# Substitutions in a nanobody directed at dihydrofolate reductase

Target, dihydrofolate reductase from Eubacteriales: MDVEYRYDWKLIACVDDHWGIGRQGQLLVDIPADKKAFKAHTIGKIVVGGRKTMEGLPGARALPDRTNIVLSTDETYCFEGAQVLHSLQELKQYVKQYPGQEVYVIGGEEVYRLLLPYCDTAYITKVHRQYEADAYFPNLDESQDWEICEQSFLQKDPQQNVIYEFITYQRIQ

Starting nanobody (VHH): DVQLQASGGGSVQAGGSLRLSCVASQNNPRPYYFGWYRQVPGSQRERVALIGQGLTDYAGSVEGRFTISRDNAKNSIYLQMNNLKPEDSAVYYCRARGRRTYWGQGTQVTVSS

Predicted starting complex, target first:
């Protein structure tokens, strides 16, 4: 553990039974309660996503009322309404300019994996179904570094006919 | 910690029935809900059924044929499997979800045509 500096970034994701998050750049399932929770967590905050995640947003547009950051190694990549950064070091320097602002990692798989060590909280919508997925979130239930600190009751989405819950994971010490 | 002991697997011809049982012990803290999962070699475990908090849910492939139930007095969870098909052959696992996830040992179900 690095005791000299502790990052407090957050992750937010909607996952299926096998921690799947997407297929071909799209979410696996559309649950209105999940969209509301995502907005409630992220409005007014910094959001960080990879190219495919940002291009998969509605209308392929930056999220309104949030500071949008796209991580991409392509030095020529641009995305209207977002700051494109090319490395973890650039991201760290950019975030330092906004002390007190919360940072939310919104995907995809590679960005979740890269940034997980800098996060202390994960807001997970767990959907109790298995979908065909090609992108995944790290399985926090099998991690020795994460534990559940808050968990909603099970809820049923009538349109998708699926059971889901909200789970907050916290990094263990 | 929750300890789960699953039983009731076996061999049956297509169209037959089996009842799986899962006994939960060491119930501190008490699980929020339970489920049954199954796995064929080379594949991920798939959810078959879920019960708890006033809800039940089933995978589409088993709906209408399988019934999950719970007997709180016996700390037991059951899966009644009717009209079994060869594609239902798998190792079946029970699962408890509380602050942590707990798995039972598997019980083999084999359905021959």
């Amino acid at each position: 553990m690095d005791v000299e500096y502790r990052y407090d970034w957050k992750l937010i994701a909607c996952v299926d039974d096998h921690w799947g998050i997407g297929r071909q750049g799209q979410l696996l399932v559309d649950i209105p309660a999940d969209k509301k929770a995502f907005k409630a967590h992220t409005i007014g905050k910094i959001v960080v996503g990879g190219r495919k995640t940002m291009e998969g947003l509605p209308g392929a547009r930056a999220l309104p009322d949030r500071t949008n950051i796209v991580l991409s190694t392509d030095e020529t990549y641009c995305f209207e309404g977002a700051q494109v950064l090319h490395s973890l070091q650039e991201l760290k320097q950019y975030v330092k300019q906004y002390p007190g602002q919360e940072v939310y990692v919104i995907g995809g798989e590679e960005v979740y994996r890269l940034l997980l060590p800098y996060c202390d909280t994960a807001y997970i919508t767990k959907v109790h179904r298995q979908y065909e997925a090609d992108a995944y979130f790290p399985n926090l239930d099998e991690s020795q570094d994460w534990e559940i600190c808050e968990q909603s009751f099970l809820q049923k989405d009538p349109q998708q006919n699926v059971i889901y819950e909200f789970i907050t994971y916290q990094r263990i010490q | 910690d929750v300890q789960l002991q699953a039983s009731g697997g076996g061999s049956v011809q297509a169209g037959g029935s089996l009842r799986l049982s899962c006994v939960a012990s060491q119930n501190n803290p008490r699980p929020y809900y339970f489920g049954w999962y199954r796995q064929v070699p080379g594949s991920q475990r798939e959810r078959v059924a879920l019960i708890g908090q006033g809800l039940t849910d089933y995978a589409g492939s088993v709906e209408g044929r399988f019934t999950i139930s719970r007997d709180n007095a016996k700390n037991s969870i059951y899966l009644q499997m009717n009209n079994l098909k060869p594609e239902d052959s798998a190792v079946y696992y029970c699962r408890a979800r509380g602050r942590r996830t707990y798995w039972g040992q598997g019980t083999q179900v084999t359905v021959s045509s």

The starting site included target His128, Leu154 and Ile163, along with the acidic Asp17, Asp141 and Glu165. The binder met it with all three CDR loops and part of its framework. No design was made or assayed; all structures and binding effects were predicted.

## Round 1: L55M and D57L

Benchmarked against the starting design, the L55M/D57L variant ranked lower for predicted binding. In CDR2, Leu55 had rested against target Leu154, and Asp57 against target Ile163. The variant could not be placed reliably, and neither substitution could be blamed individually.

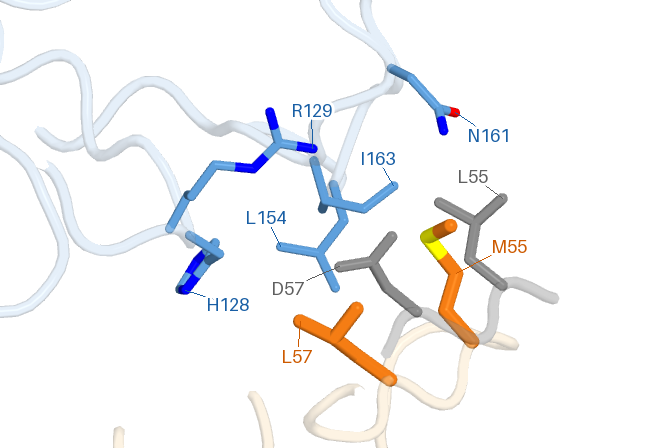
L55M and D57L near target His128, Arg129, Leu154 and Ile163, with old side chains gray, new ones orange and target residues blue. These views use one predicted model apiece and draw its polar contacts as dashes; the text counts only contacts that most of the models share.

## Round 2: R95A

The binder bearing R95A was predicted to outperform the starting design and became the working design. Neither side chain at this CDR3 position contacted the target consistently, and binder Arg99 lost its hydrogen bond to the target Ile148 backbone. The contacts did not explain the gain.

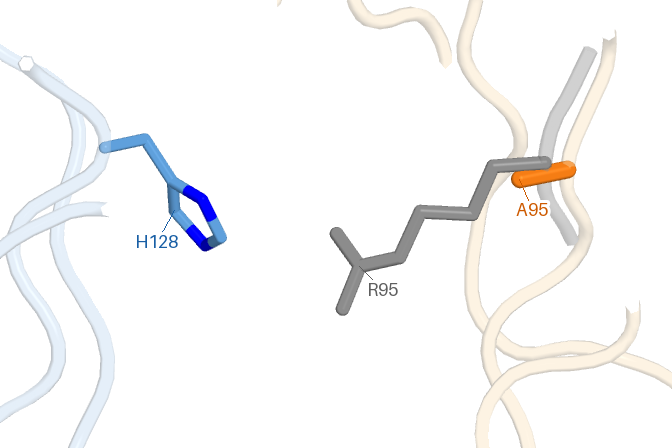
R95A with target His128.

## Round 3: L50K

For the L50K variant, predicted binding deteriorated sharply. Leu50 in CDR2 had lain against target His128, and no dependable pose emerged with lysine. A charge was probably costly to accommodate in this packing contact.

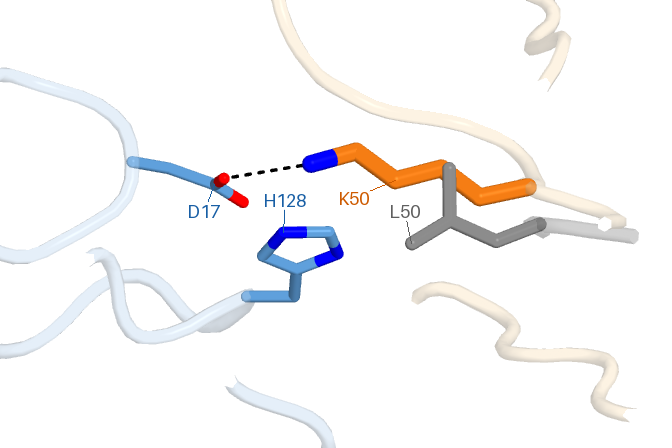
L50K with target Asp17 and His128.

## Round 4: R100N

Predicted affinity following R100N decreased relative to the working design. The substitution removed a positive charge from CDR3, but neither residue engaged the target steadily, leaving the cause unclear.

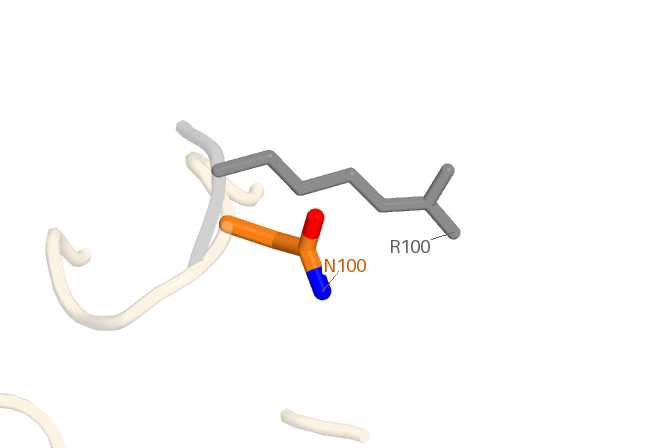
R100N, with no target residue close enough to draw.

## Round 5: L50F

Benchmarked against the working design, the L50F variant ranked lower for predicted binding. Phenylalanine kept the contact with target His128 and also reached Leu154 and Ile163. Binder Asp57 left target Ile163 and gained a salt bridge with target Arg129. Despite adding contacts, the larger ring may have crowded its neighbors.

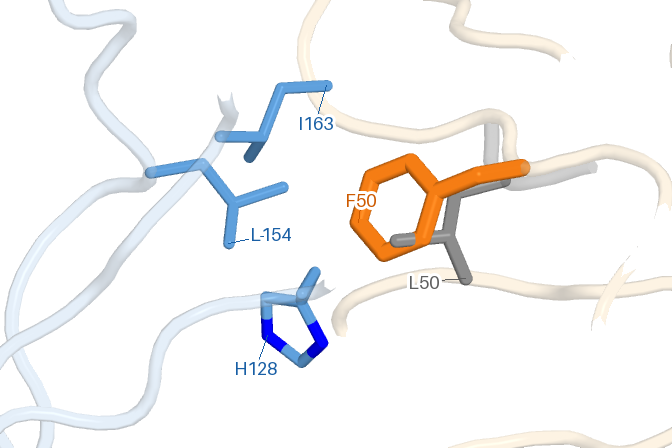
L50F with target His128, Leu154 and Ile163.

## Round 6: Y33W and R97P

The binder bearing Y33W and R97P was predicted to underperform the working design by a wide margin. Tyr33 in CDR1 had hydrogen-bonded to target His128 and Glu165, while Arg97 in CDR3 had formed a salt bridge with target Asp141 and a hydrogen bond with target Tyr169. The new pose was uncertain. Tryptophan's bulk, the lost charge or proline's backbone constraint could each have contributed.

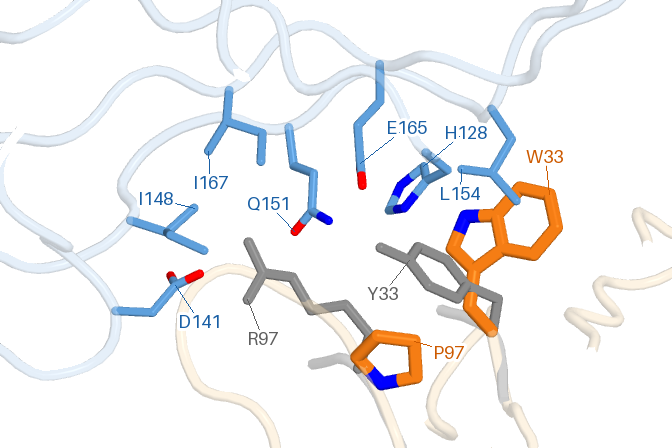
Y33W and R97P laid onto the earlier pose, with target His128, Asp141, Leu154 and Glu165.

## Round 7: Y33R and L50S

For the Y33R/L50S variant, computed binding fell far below that of the working design. Binder Tyr33 had packed against target Leu154 and Glu165, and binder Leu50 against target His128. No reliable placement remained, possibly because charged and small polar side chains replaced these packing surfaces poorly.

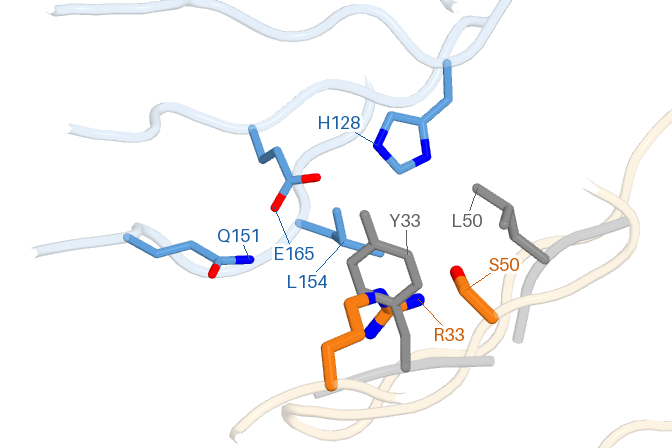
Y33R and L50S with target His128, Gln151, Leu154 and Glu165.

## Round 8: G52S and L55Y

Modelled affinity following G52S and L55Y decreased steeply from that of the working design. In CDR2, Gly52 had grazed target Leu154 and Leu55 had packed against it. Both substitutions added bulk and a hydroxyl group near this hydrophobic residue, a plausible mismatch, although the variant's pose was unresolved.

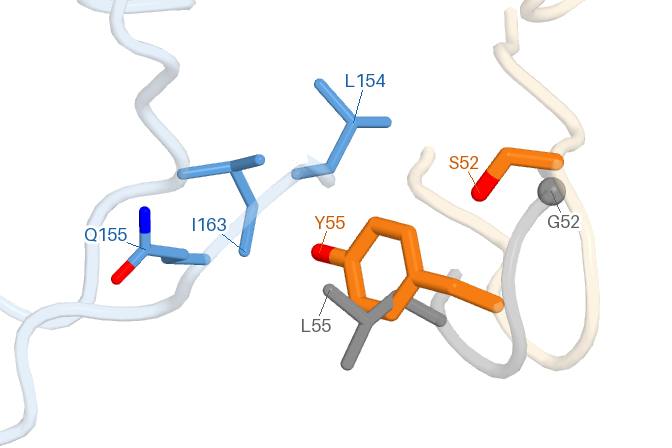
G52S and L55Y with target Leu154, Gln155 and Ile163.

## Round 9: G98A

Benchmarked against the working design, the G98A variant ranked about equally for predicted binding and was not retained. Glycine and alanine at this CDR3 position both merely brushed target Ile148 and Gln151.

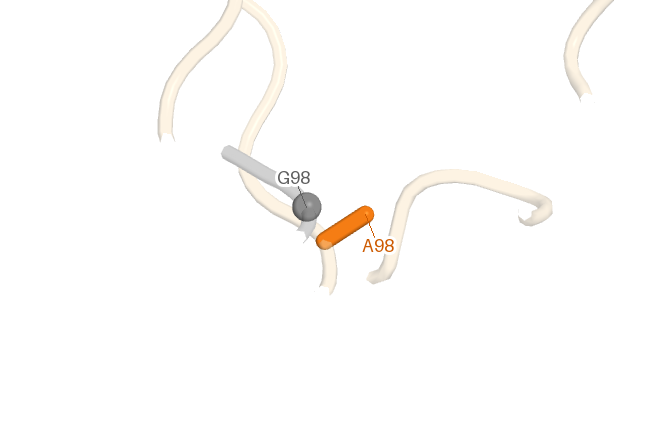
G98A, with no target residue within drawing range.

## Round 10: Y33L and R100N

The binder bearing Y33L and R100N was predicted to outperform the working design, and both substitutions were carried forward. Leu33 gave up tyrosine's hydrogen bonds and packed against target His128 and Leu154, while binder Asn100 only skimmed target Asp141.

The pose shifted. Framework Gln44 and Arg45 left target His18, and framework Arg47 exchanged its salt bridge with target Asp17 for packing against target Arg129. Binder Gln53 and Leu55 gained contacts with target Leu154 and Lys156, respectively. Because R100N alone had been unfavorable, Y33L probably drove the gain, perhaps because a smaller hydrophobic side chain let CDR2 settle closer.

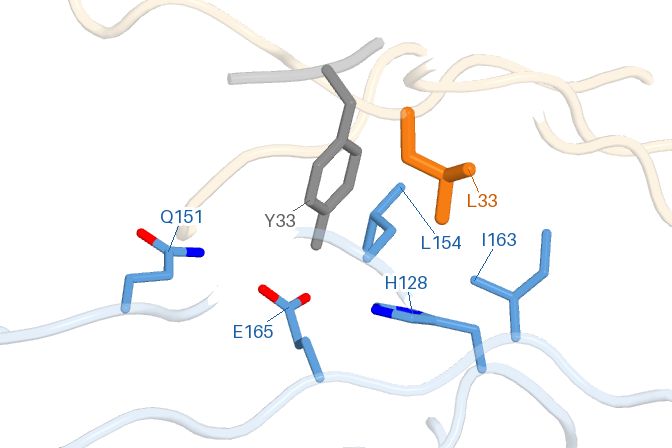
Y33L with target His128, Gln151, Leu154, Ile163 and Glu165.

## Round 11: Y32S and R97Y

For the Y32S/R97Y variant, predicted binding deteriorated greatly against the new working design. Tyr32 in CDR1 had hydrogen-bonded to target Gln151 and Glu165 and leaned on target Leu154. Binder Arg97 had paired with target Asp17 and lain against target His128. No trustworthy pose was found. Serine probably lacked tyrosine's reach, and Tyr97 could not supply the salt bridge, but their effects were not separated.

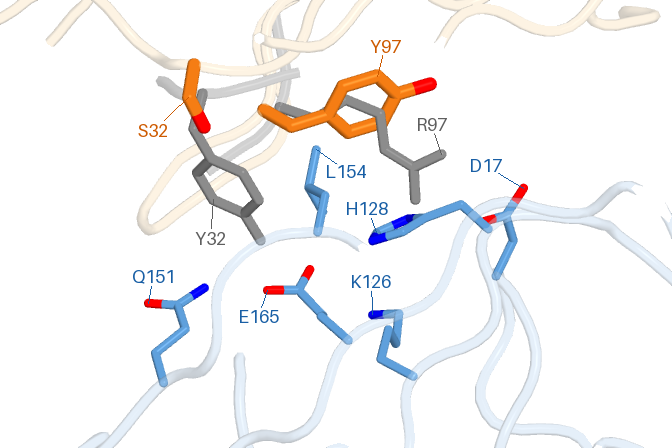
Y32S and R97Y laid onto the earlier pose, with target Asp17, His128, Gln151, Leu154 and Glu165.

## Round 12: L55Y and R97K

Expected affinity following L55Y and R97K dropped far below that of the working design. Binder Leu55 had nestled among target Leu154, Gln155, Lys156 and Ile163. Lysine preserved the charge that binder Arg97 had offered target Asp17, yet the pose became uncertain. Tyrosine may have fitted poorly, as in round 8, although L55Y was never tried alone.

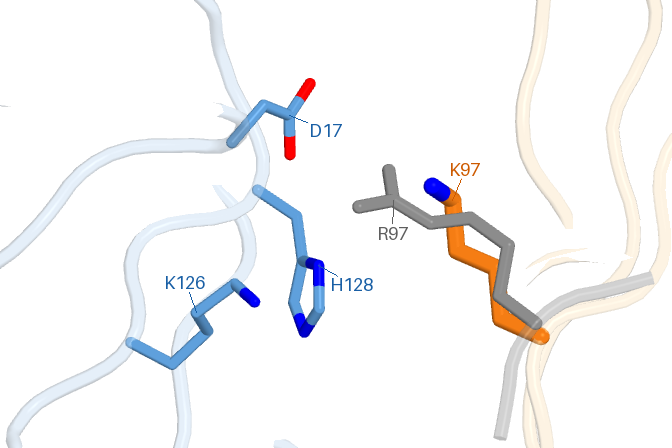
R97K laid onto the earlier pose, with target Asp17, Lys126 and His128.

## Round 13: G98A

Benchmarked against the working design, the G98A variant ranked higher for predicted binding and was adopted. Neither residue held a steady target contact, and binder Arg97 lost its salt bridge with target Asp17, so the contacts offered no explanation. Alanine may have restrained CDR3 in a way that suited the shifted pose but brought no benefit in round 9.

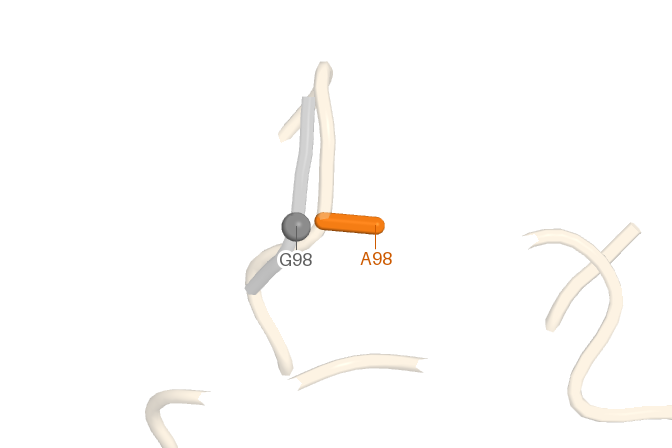
G98A, with no target residue near enough to show.

## Round 14: Q53V

The binder bearing Q53V was predicted to underperform the working design severely. Gln53 in CDR2 had packed against target Leu154 and hydrogen-bonded to its backbone. Valine's short, branched side chain could not make that bond, which may explain why no clear pose emerged.

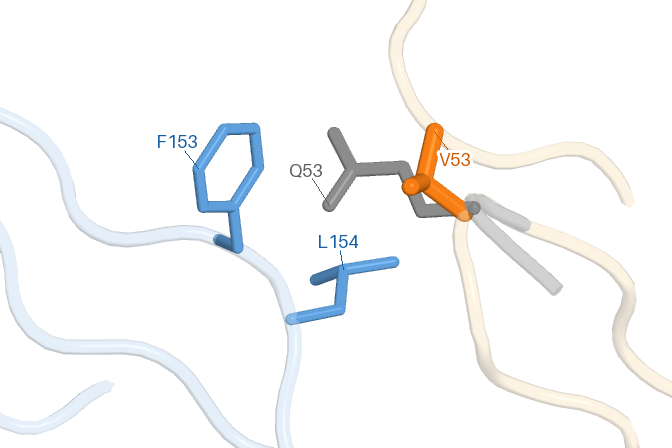
Q53V laid onto the earlier pose, with target Phe153 and Leu154.

## Round 15: G52R

For the G52R variant, modelled binding deteriorated sharply relative to the working design. Binder Gly52 had only lightly touched target Leu154, and the variant could not be positioned with confidence. Consistent with round 8, there was probably little room for a side chain here.

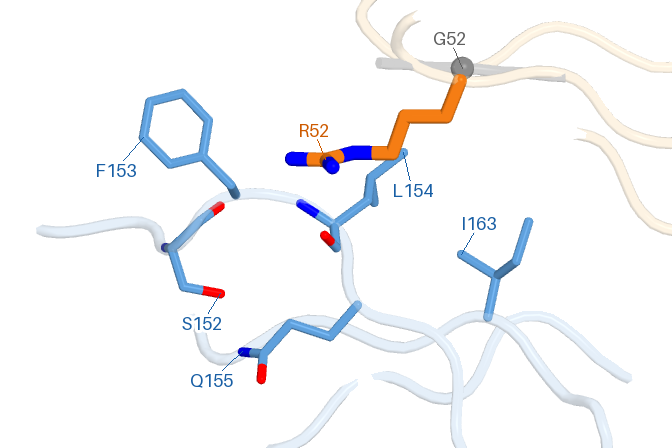
G52R laid onto the earlier pose, with target Phe153, Leu154, Gln155 and Ile163.

## Round 16: L33W

Predicted affinity following L33W decreased greatly, with the working design as reference. Tryptophan kept the contacts with target His128 and Leu154 and added a hydrogen bond to target Glu165. However, the pose shifted: the framework returned to target His18, and binder Tyr32 packed against target Gln151 instead of Leu154 and Glu165. The large ring apparently undid the arrangement that leucine had allowed.

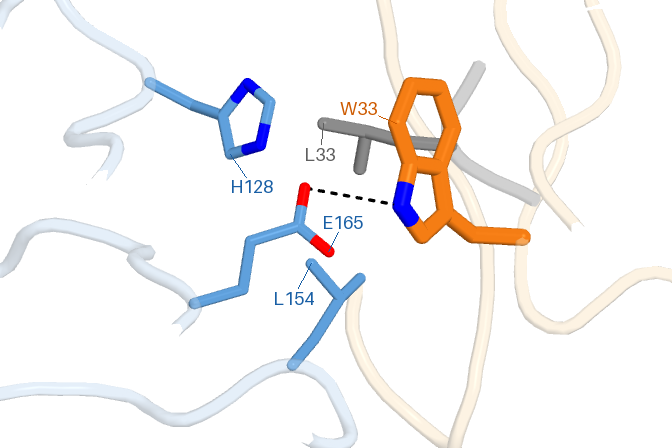
L33W with target His128, Leu154 and Glu165.

## Final design and target preferences

The best design, from round 13, carried Y33L, R95A, G98A and R100N and ranked far above the start for predicted binding, with a confidently modelled interface.

Final sequence: DVQLQASGGGSVQAGGSLRLSCVASQNNPRPYLFGWYRQVPGSQRERVALIGQGLTDYAGSVEGRFTISRDNAKNSIYLQMNNLKPEDSAVYYCAARARNTYWGQGTQVTVSS

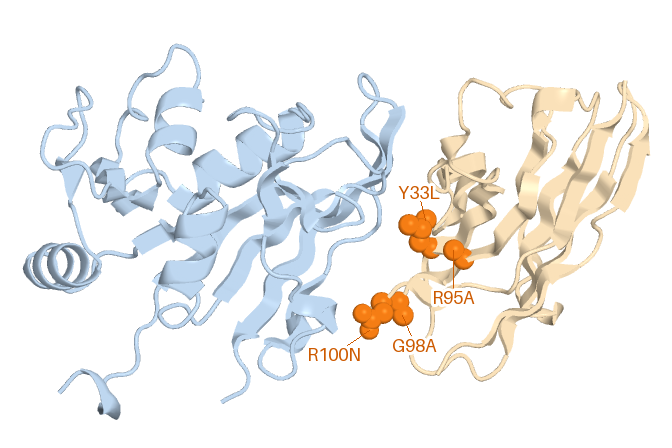
The final complex, with the target pale blue, the binder pale orange and side chains that differ from the start as orange spheres.

The predictions favored compact hydrophobic packing around target His128, Leu154 and Ile163. Leucine was preferred to the aromatic residues tried at binder positions 33 and 50. Leu55 also appeared well suited, although it was only replaced in paired substitutions. Nearby, the models favored glycine at 52 and a hydrogen-bonding glutamine at 53.

Polar contacts completed the modelled interface. Binder Tyr32 bonded to target Gln151 and Glu165, the binder's Thr56 backbone to target Lys156, and binder Asp57 paired with target Arg129. In CDR3, Arg97 lay against target His128, while Arg99 formed a salt bridge with target Asp141 and bonded to the surrounding backbone. Alanines at binder positions 95 and 98 helped without steady contacts, the latter only after the pose shifted.

The predictions argued against lysine at binder position 50, added bulk at 33, 50 or 52, and loss of the polar side chain at 53. They favored a good fit at these positions even when a larger residue offered additional contacts.